Shaping a minibinder for a ComEC/Rec2 family competence protein

An exposed strand edge asks a binder to do several things at once: pair with its backbone, cover the hydrophobic side chains beside it and accommodate nearby arginines. That is the problem at this site on a ComEC/Rec2 family competence protein from Lactobacillaceae. All structures and outcomes here are computed, and none has been confirmed by experiment.

The target sequence, which may be one domain of the protein: MKVVHPFTPGLGGNEDSMVLTGQYGGLQFMFTGDLGQDGEKKIIAHYPQLRTDVLKLGHHGSKTSSAPEFIQALQPKVGIISAGRHNRYGHPNQETLATLEQQHVPYFNTQTNGMIRYRFRAHHPGYWETVMKEDAT

The starting minibinder, 63 residues long: MEYEIYIADDDGRTYVAIRQKVNGKYEIIYLARIDANGPTPNPFVDDDETFETEEELIALFNR

Here is the predicted structure of the unmutated complex.
């Protein structure tokens, strides 16, 4: 995995969240942690050619993450939301889901799909499988 | 060789695991906990939260 954020030692909190990338089964994966929209915009400004195939959305799908500009720049084929079924914060927020849907990004959500799996053989494209056999939205 | 990446939520924490299928059974070869500071690899060595065995951690992902 490769670190693409932070570019400088951080101040703590969500703006210091690391963004990691890796390539698996012919797909580029990106994990954004709890990075907020301002940090996301700094990433795409610093790496204007950065793309991903699979984006694990930041901060459990919170509206404080997933800037529309960030999603548009990365052009993910699939989004992954990891959020607790009984979380107290209403995650994923509707603003986040609307961004994905307006940009035609299908997504899996652990709340509705359960555990999300990507199964693959080395150097071959893989496939998605979830515990709840719902397709991505 | 067959692999899987899976993502699961447990008690507000996101875990990402890579498993390799060995003799018909998936075994963990990479694990990270994703929190406010981003991915923390190998959570077995977290001072305040340790899994005594891989078996405990695997139970988290196989529930």
């Amino acid at each position: 995995m490769k670190v693409v954020h932070p570019f400088t030692p951080g101040l703590g909190g969500n703006e210091d969240s690391m963004v990691l990338t890796g390539q698996y089964g012919g797909l580029q994966f990106m994990f954004t942690g709890d990075l907020g929209q301002d940090g996301e915009k700094k990433i795409i400004a610093h790496y204007p050619q950065l793309r991903t195939d699979v984006l694990k959305l930041g901060h459990h799908g919170s509206k404080t993450s997933s800037a529309p500009e960030f999603i548009q720049a990365l052009q993910p084929k699939v989004g992954i939301i990891s959020a607790g079924r009984h979380n107290r914060y209403g995650h994923p927020n509707q603003e986040t889901l609307a961004t994905l849907e307006q940009q035609h990004v299908p997504y899996f959500n652990t709340q509705t799909n359960g555990m999300i799996r990507y199964r693959f053989r080395a150097h071959h494209p893989g496939y998605w499988e979830t515990v709840m056999k719902e397709d991505a939205t | 060789m067959e692999y899987e990446i899976y993502i699961a939520d447990d008690d507000g924490r996101t875990y990402v695991a890579i498993r390799q299928k060995v003799n018909g059974k998936y075994e963990i070869i990479y694990l990270a906990r994703i929190d406010a500071n981003g991915p923390t690899p190998n959570p077995f060595v977290d001072d305040d939260e340790t899994f005594e065995t891989e078996e405990e951690l695997i139970a988290l992902f196989n529930r």

At the outset, the binder's first strand pairs with target Ile116, Tyr118 and Phe120. Each round makes one or more substitutions in the incumbent, the best binder so far.

What does A36K do to affinity for the target? It reduces predicted affinity. Binder Ala36 sits in a loop, resting against target Asp34 and hydrogen bonding through its backbone to target Ser17 and Asp34. With lysine, the binder cannot be placed reliably, so the cause is unclear. The starting design stays.

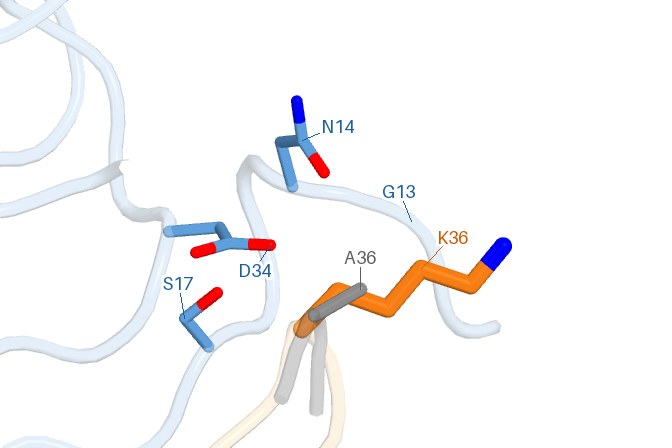
A36K, with the old side chain in gray, the new one in orange, and target Gly13, Asn14, Ser17 and Asp34 in blue. In every panel, a dashed line is a polar contact in that particular model; a bond that most other predictions lack is treated as absent in the text.

If we make G38E, do we lose affinity? Yes, computed affinity falls. Binder Gly38, in the same loop, grazes target Ser17, Met18 and Gly33. Glutamate may be too bulky or restrict the backbone, but the variant's placement is too uncertain to tell. Glycine stays.

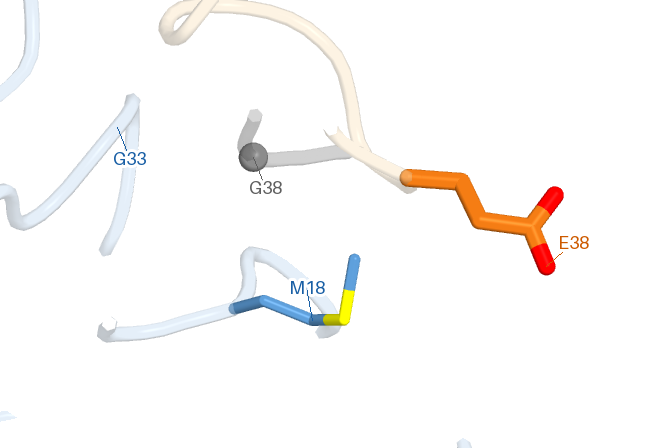
G38E laid onto the earlier design's pose, beside target Met18 and Gly33.

If you tried N37V, what would you anticipate for binding? The prediction is a decline. Binder Asn37 only brushes target Ser17 and Met18, yet valine leaves no dependable model of the complex. Asparagine may support the loop's shape, and it is retained.

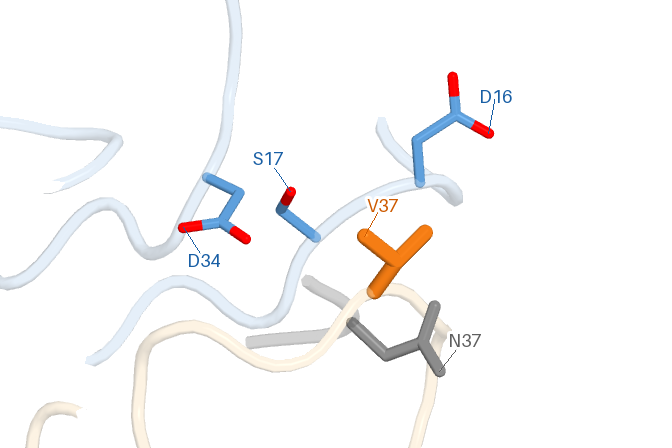
N37V near target Asp16, Ser17 and Asp34.

With I5L+A32Y, would the binder hold the target more firmly? Yes, it is predicted to. Binder Leu5 keeps isoleucine's backbone bond to target Tyr118 and its packing on target Tyr24 and Phe29, while giving up Phe120. Position 32, in the binder's third strand, has no consistent target contact before or after, and binder Tyr3 gains one with target Arg121. Neither substitution can be credited alone, and both enter the incumbent.

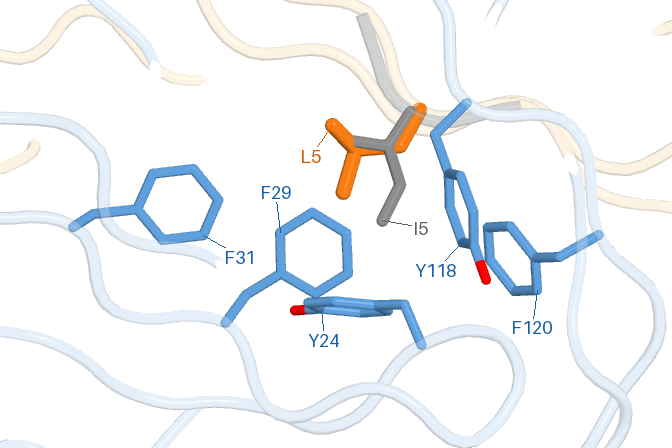
I5L among target Tyr24, Phe29, Phe31, Tyr118 and Phe120.

What does A8I do to affinity? It raises the computed affinity and is carried forward. Both side chains lie against target Met115 from the binder's first strand, but isoleucine offers more nonpolar surface, which probably suits methionine. Part of the gain may be indirect: binder Tyr30 now hydrogen bonds to the backbone of target Val4, and binder Tyr32 meets target Leu20.

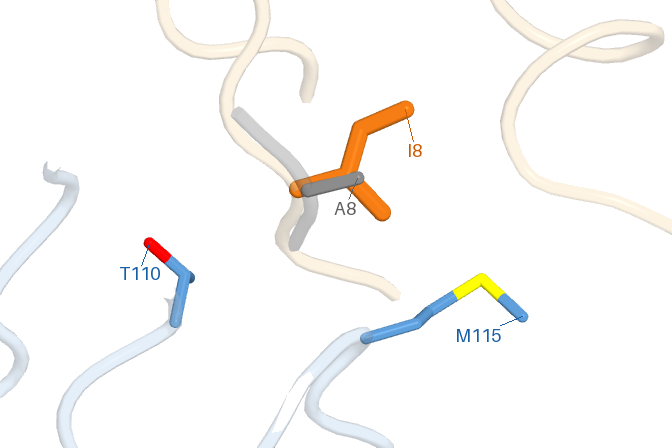
A8I beside target Thr110 and Met115.

If we make E4D+I18L, do we lose affinity? Yes, modelled affinity falls, and the pair is dropped. Binder Asp4 keeps glutamate's salt bridge to target Arg119 but no longer packs against it. In the second strand, binder Leu18 still touches target Tyr24 while trading target Phe7 for Phe120. This round alone cannot divide the blame.

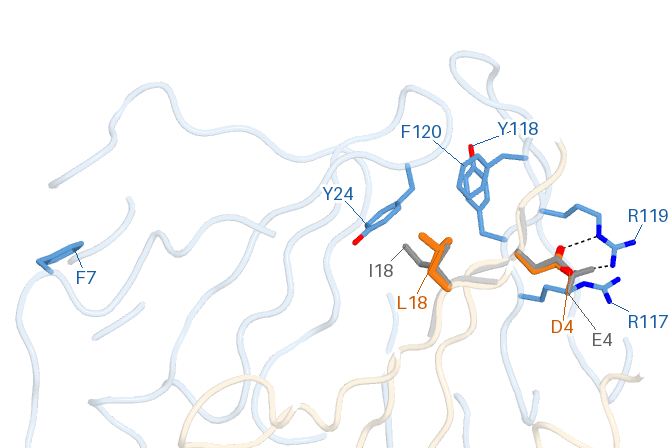
E4D+I18L with target Phe7, Tyr24, Arg117, Arg119 and Phe120.

What would you anticipate from E4D alone? A predicted decline, so the incumbent stands. Binder Glu4 lies along both target Arg117 and Arg119; aspartate, one carbon shorter, keeps the salt bridge but packs only on Arg117. Binder Asp9 also loses its hydrogen bond to target Ser82. Reach seems to matter in this incumbent, and E4D could account for the previous round's loss.

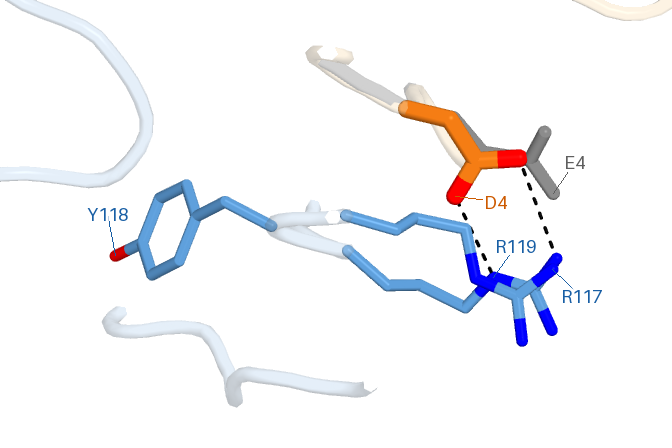
E4D beside target Arg117, Tyr118 and Arg119.

Would E4D+L5V+Y26W give a firmer hold? Yes, the modelled hold is firmer, and all three join the incumbent. Binder Asp4 now forms its salt bridge with target Arg117, while binder Glu2 pairs with target Arg119. Binder Val5 preserves leucine's contacts. In the third strand, binder Trp26 lies against target Arg117, where tyrosine had no lasting contact. A broad aromatic ring suits arginine's flat cation and may help offset the shorter acid, though its contribution is not isolated.

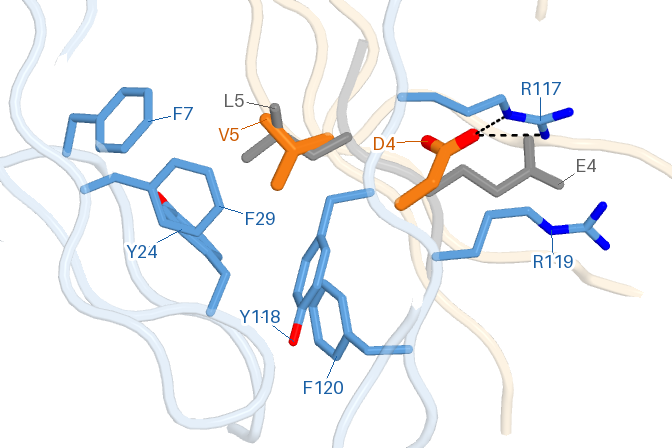
L5V and E4D with target Tyr24, Phe29, Arg117 and Arg119.

What does Y3F+I8Y+N37V do to affinity? It sharply reduces predicted affinity, and none is kept. Binder Phe3 retains target Phe120 and Ala122 but loses tyrosine's contacts with target Val3 and Val4. Binder Tyr8 still meets target Met115, and Val37 in the binder's loop remains peripheral. Binder Asp9 also loses target Ser82, so the damage may be spread along the first strand.

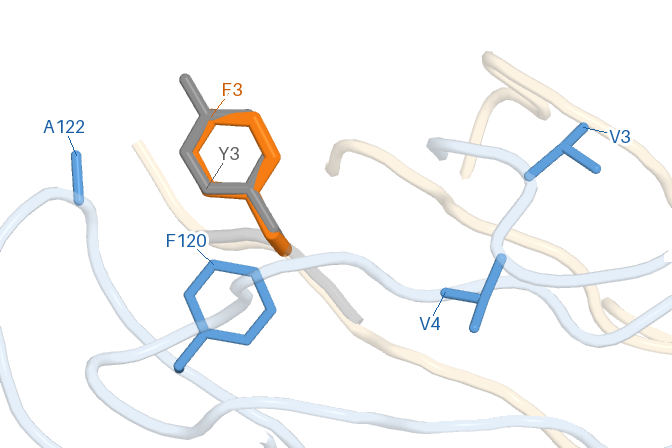
Y3F among target Val3, Val4, Phe120 and Ala122.

If we make A36K in this incumbent, do we lose affinity? No, computed affinity is about the same, and alanine stays. Either binder residue rests against target Asp34, and lysine gains no salt bridge. The same substitution hurt the starting design, so perhaps the revised interface is more tolerant.

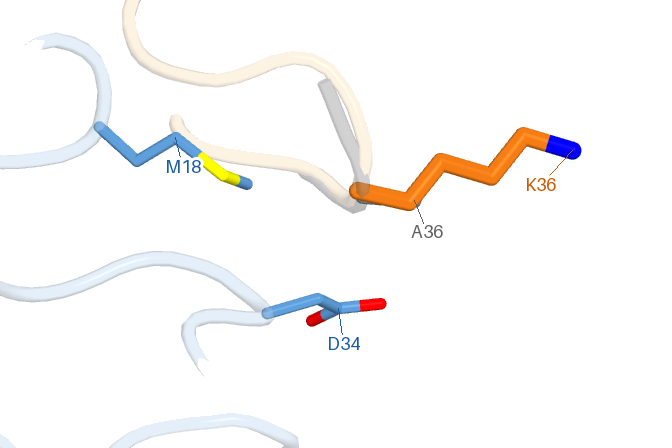
A36K beside target Met18 and Asp34.

If you tried P41E, what would you expect for binding? Essentially no change is predicted, and the incumbent stands. Neither proline nor glutamate makes a persistent target contact from this spot in the binder's fourth strand, which probably explains the indifference.

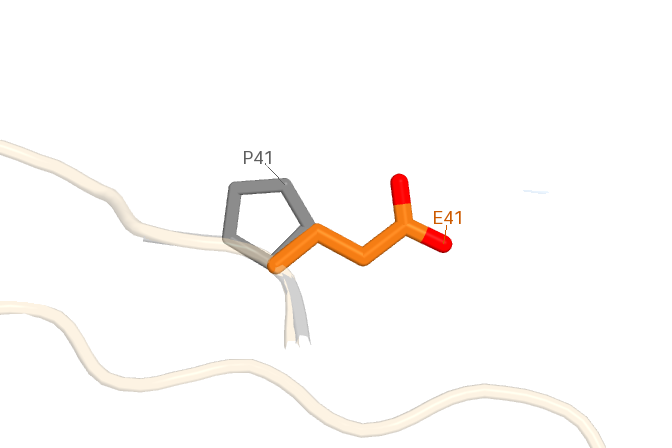
P41E, with no target residue close enough to draw.

Would the binder hold on more firmly with E2N? No, far less firmly in the prediction, so glutamate stays. Binder Asn2 makes a backbone hydrogen bond to target Phe120, but the salt bridge to target Arg119 is gone, as is the one between binder Asp4 and target Arg117. New packing by binder Met1 apparently cannot replace those charge pairs.

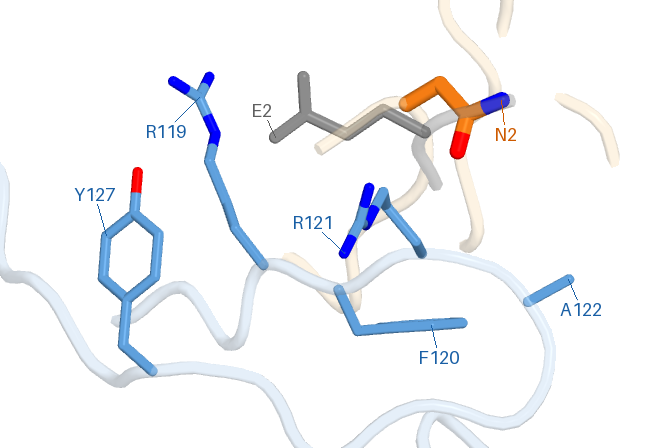
E2N near target Arg119, Phe120, Arg121 and Tyr127.

How does Y6F+T14V+I29V affect affinity? It greatly reduces modelled affinity and is set aside. Binder Phe6 keeps target Met115 and adds Arg117, while binder Val29 keeps target Val4. In the second strand, binder Val14 still touches target Lys56 but loses threonine's packing and hydrogen bond with target Ser82. The missing hydroxyl is a plausible cause, though it is not tested alone.

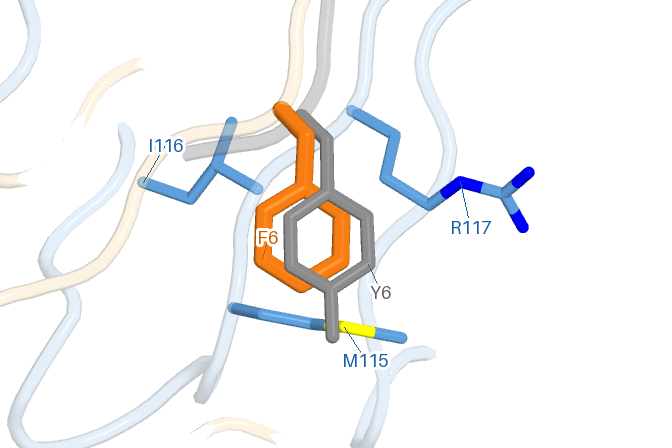
Y6F beside target Met115, Ile116 and Arg117.

If we make I7G, do we lose affinity? Yes, predicted affinity falls steeply, and isoleucine stays. Binder Ile7 packs against target Phe31 and Ile116 and pairs with the latter's backbone. Glycine removes that hydrophobic side chain and favors strands poorly, either of which could explain why no reliable bound arrangement emerges.

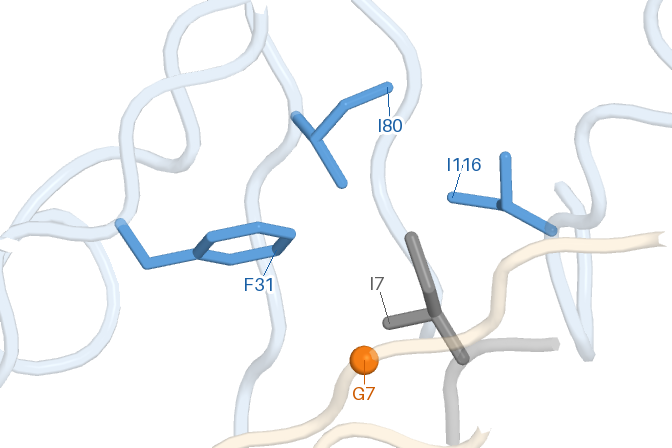
I7G near target Phe31, Ile80 and Ile116.

What would you anticipate from D35N+E54Y? A large computed decline, so neither is kept. Binder loop position 35 skims target Gly33 and Asp34 either way. In the binder's helix, Tyr54 packs against target Met115 and Lys133, where glutamate only grazed Met115. Meanwhile binder Asp4 switches its salt bridge from target Arg117 to Arg119, and binder Glu2 loses its own. That disruption may outweigh the added packing.

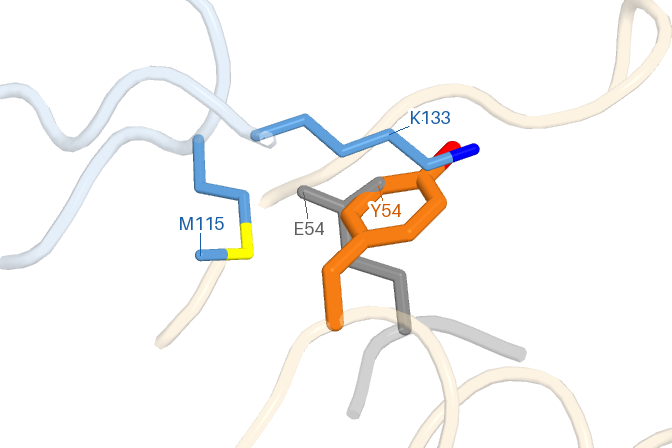
E54Y beside target Met115 and Lys133.

Would I7V+D35E+E54Q make the hold firmer? No, the predicted hold is weaker, and the incumbent remains. Binder Val7 keeps the backbone bond to target Ile116 but loses the packing on target Phe31 and Ile116. Binder positions 35 and 54 keep their faint contacts, so the shorter side chain at 7 is the likeliest, though unproven, cause.

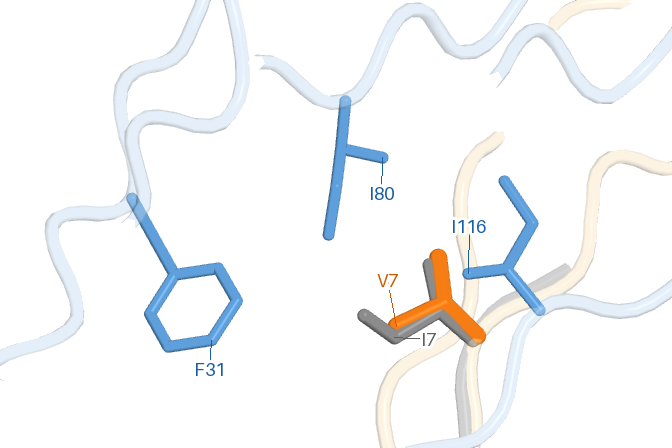
I7V near target Phe31, Ile80 and Ile116.

What does D4Q+I8S+A36K do to affinity? It lowers computed affinity by a wide margin, and none is adopted. Binder Gln4 touches target Arg117 and Arg119 but cannot form aspartate's salt bridge. Binder Ser8 still meets target Met115, with less nonpolar surface, and binder Lys36 adds a backbone bond to target Ser17. Binder Asp9 loses target Ser82. Lost charge and poorer packing may both contribute.

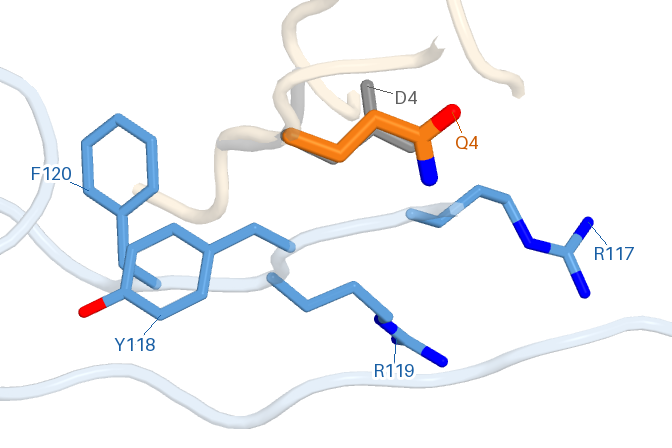
D4Q beside target Arg117, Tyr118, Arg119 and Phe120.

The best design overall comes from the eighth round. It carries E4D+I5V+A8I+Y26W+A32Y relative to the start and is predicted to bind far better.

Its sequence: MEYDVYIIDDDGRTYVAIRQKVNGKWEIIYLYRIDANGPTPNPFVDDDETFETEEELIALFNR

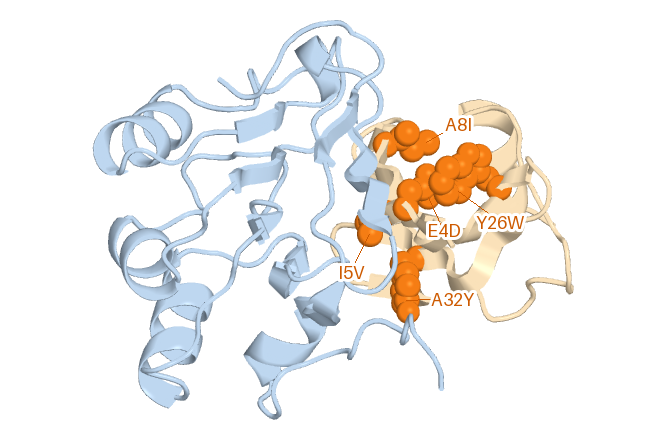
The whole final complex, with the target pale blue, the binder pale orange and side chains that differ from the start as orange spheres.

What, then, does this target want from a binder? The predictions favor a strand paired with target Ile116, Tyr118 and Phe120, with a hydrophobic face. On the binder, that means tyrosine at 3 reaching target Val3 and Val4, an aliphatic residue at 5 against target Tyr24 and Phe29, and isoleucine at 7 against target Phe31 and Ile116. On the strand's other face, they favor isoleucine at 8 over target Met115 and acids at 2 and 4 for target Arg119 and Arg117. Aspartate at 4 is favored only in the company of binder Val5 and Trp26.

Beyond that strand pairing, the favored design uses polar Asp9 and Thr14 to hydrogen bond with target Ser82, and its Tyr32 and Ile34 to cover target Leu20. The predictions argue against shrinking binder position 7, neutralizing position 2, or making combinations that break the arginine salt bridges or the bonds to target Ser82. They also favor leaving binder Asn37 and Gly38 alone, lightly as those residues touch the target.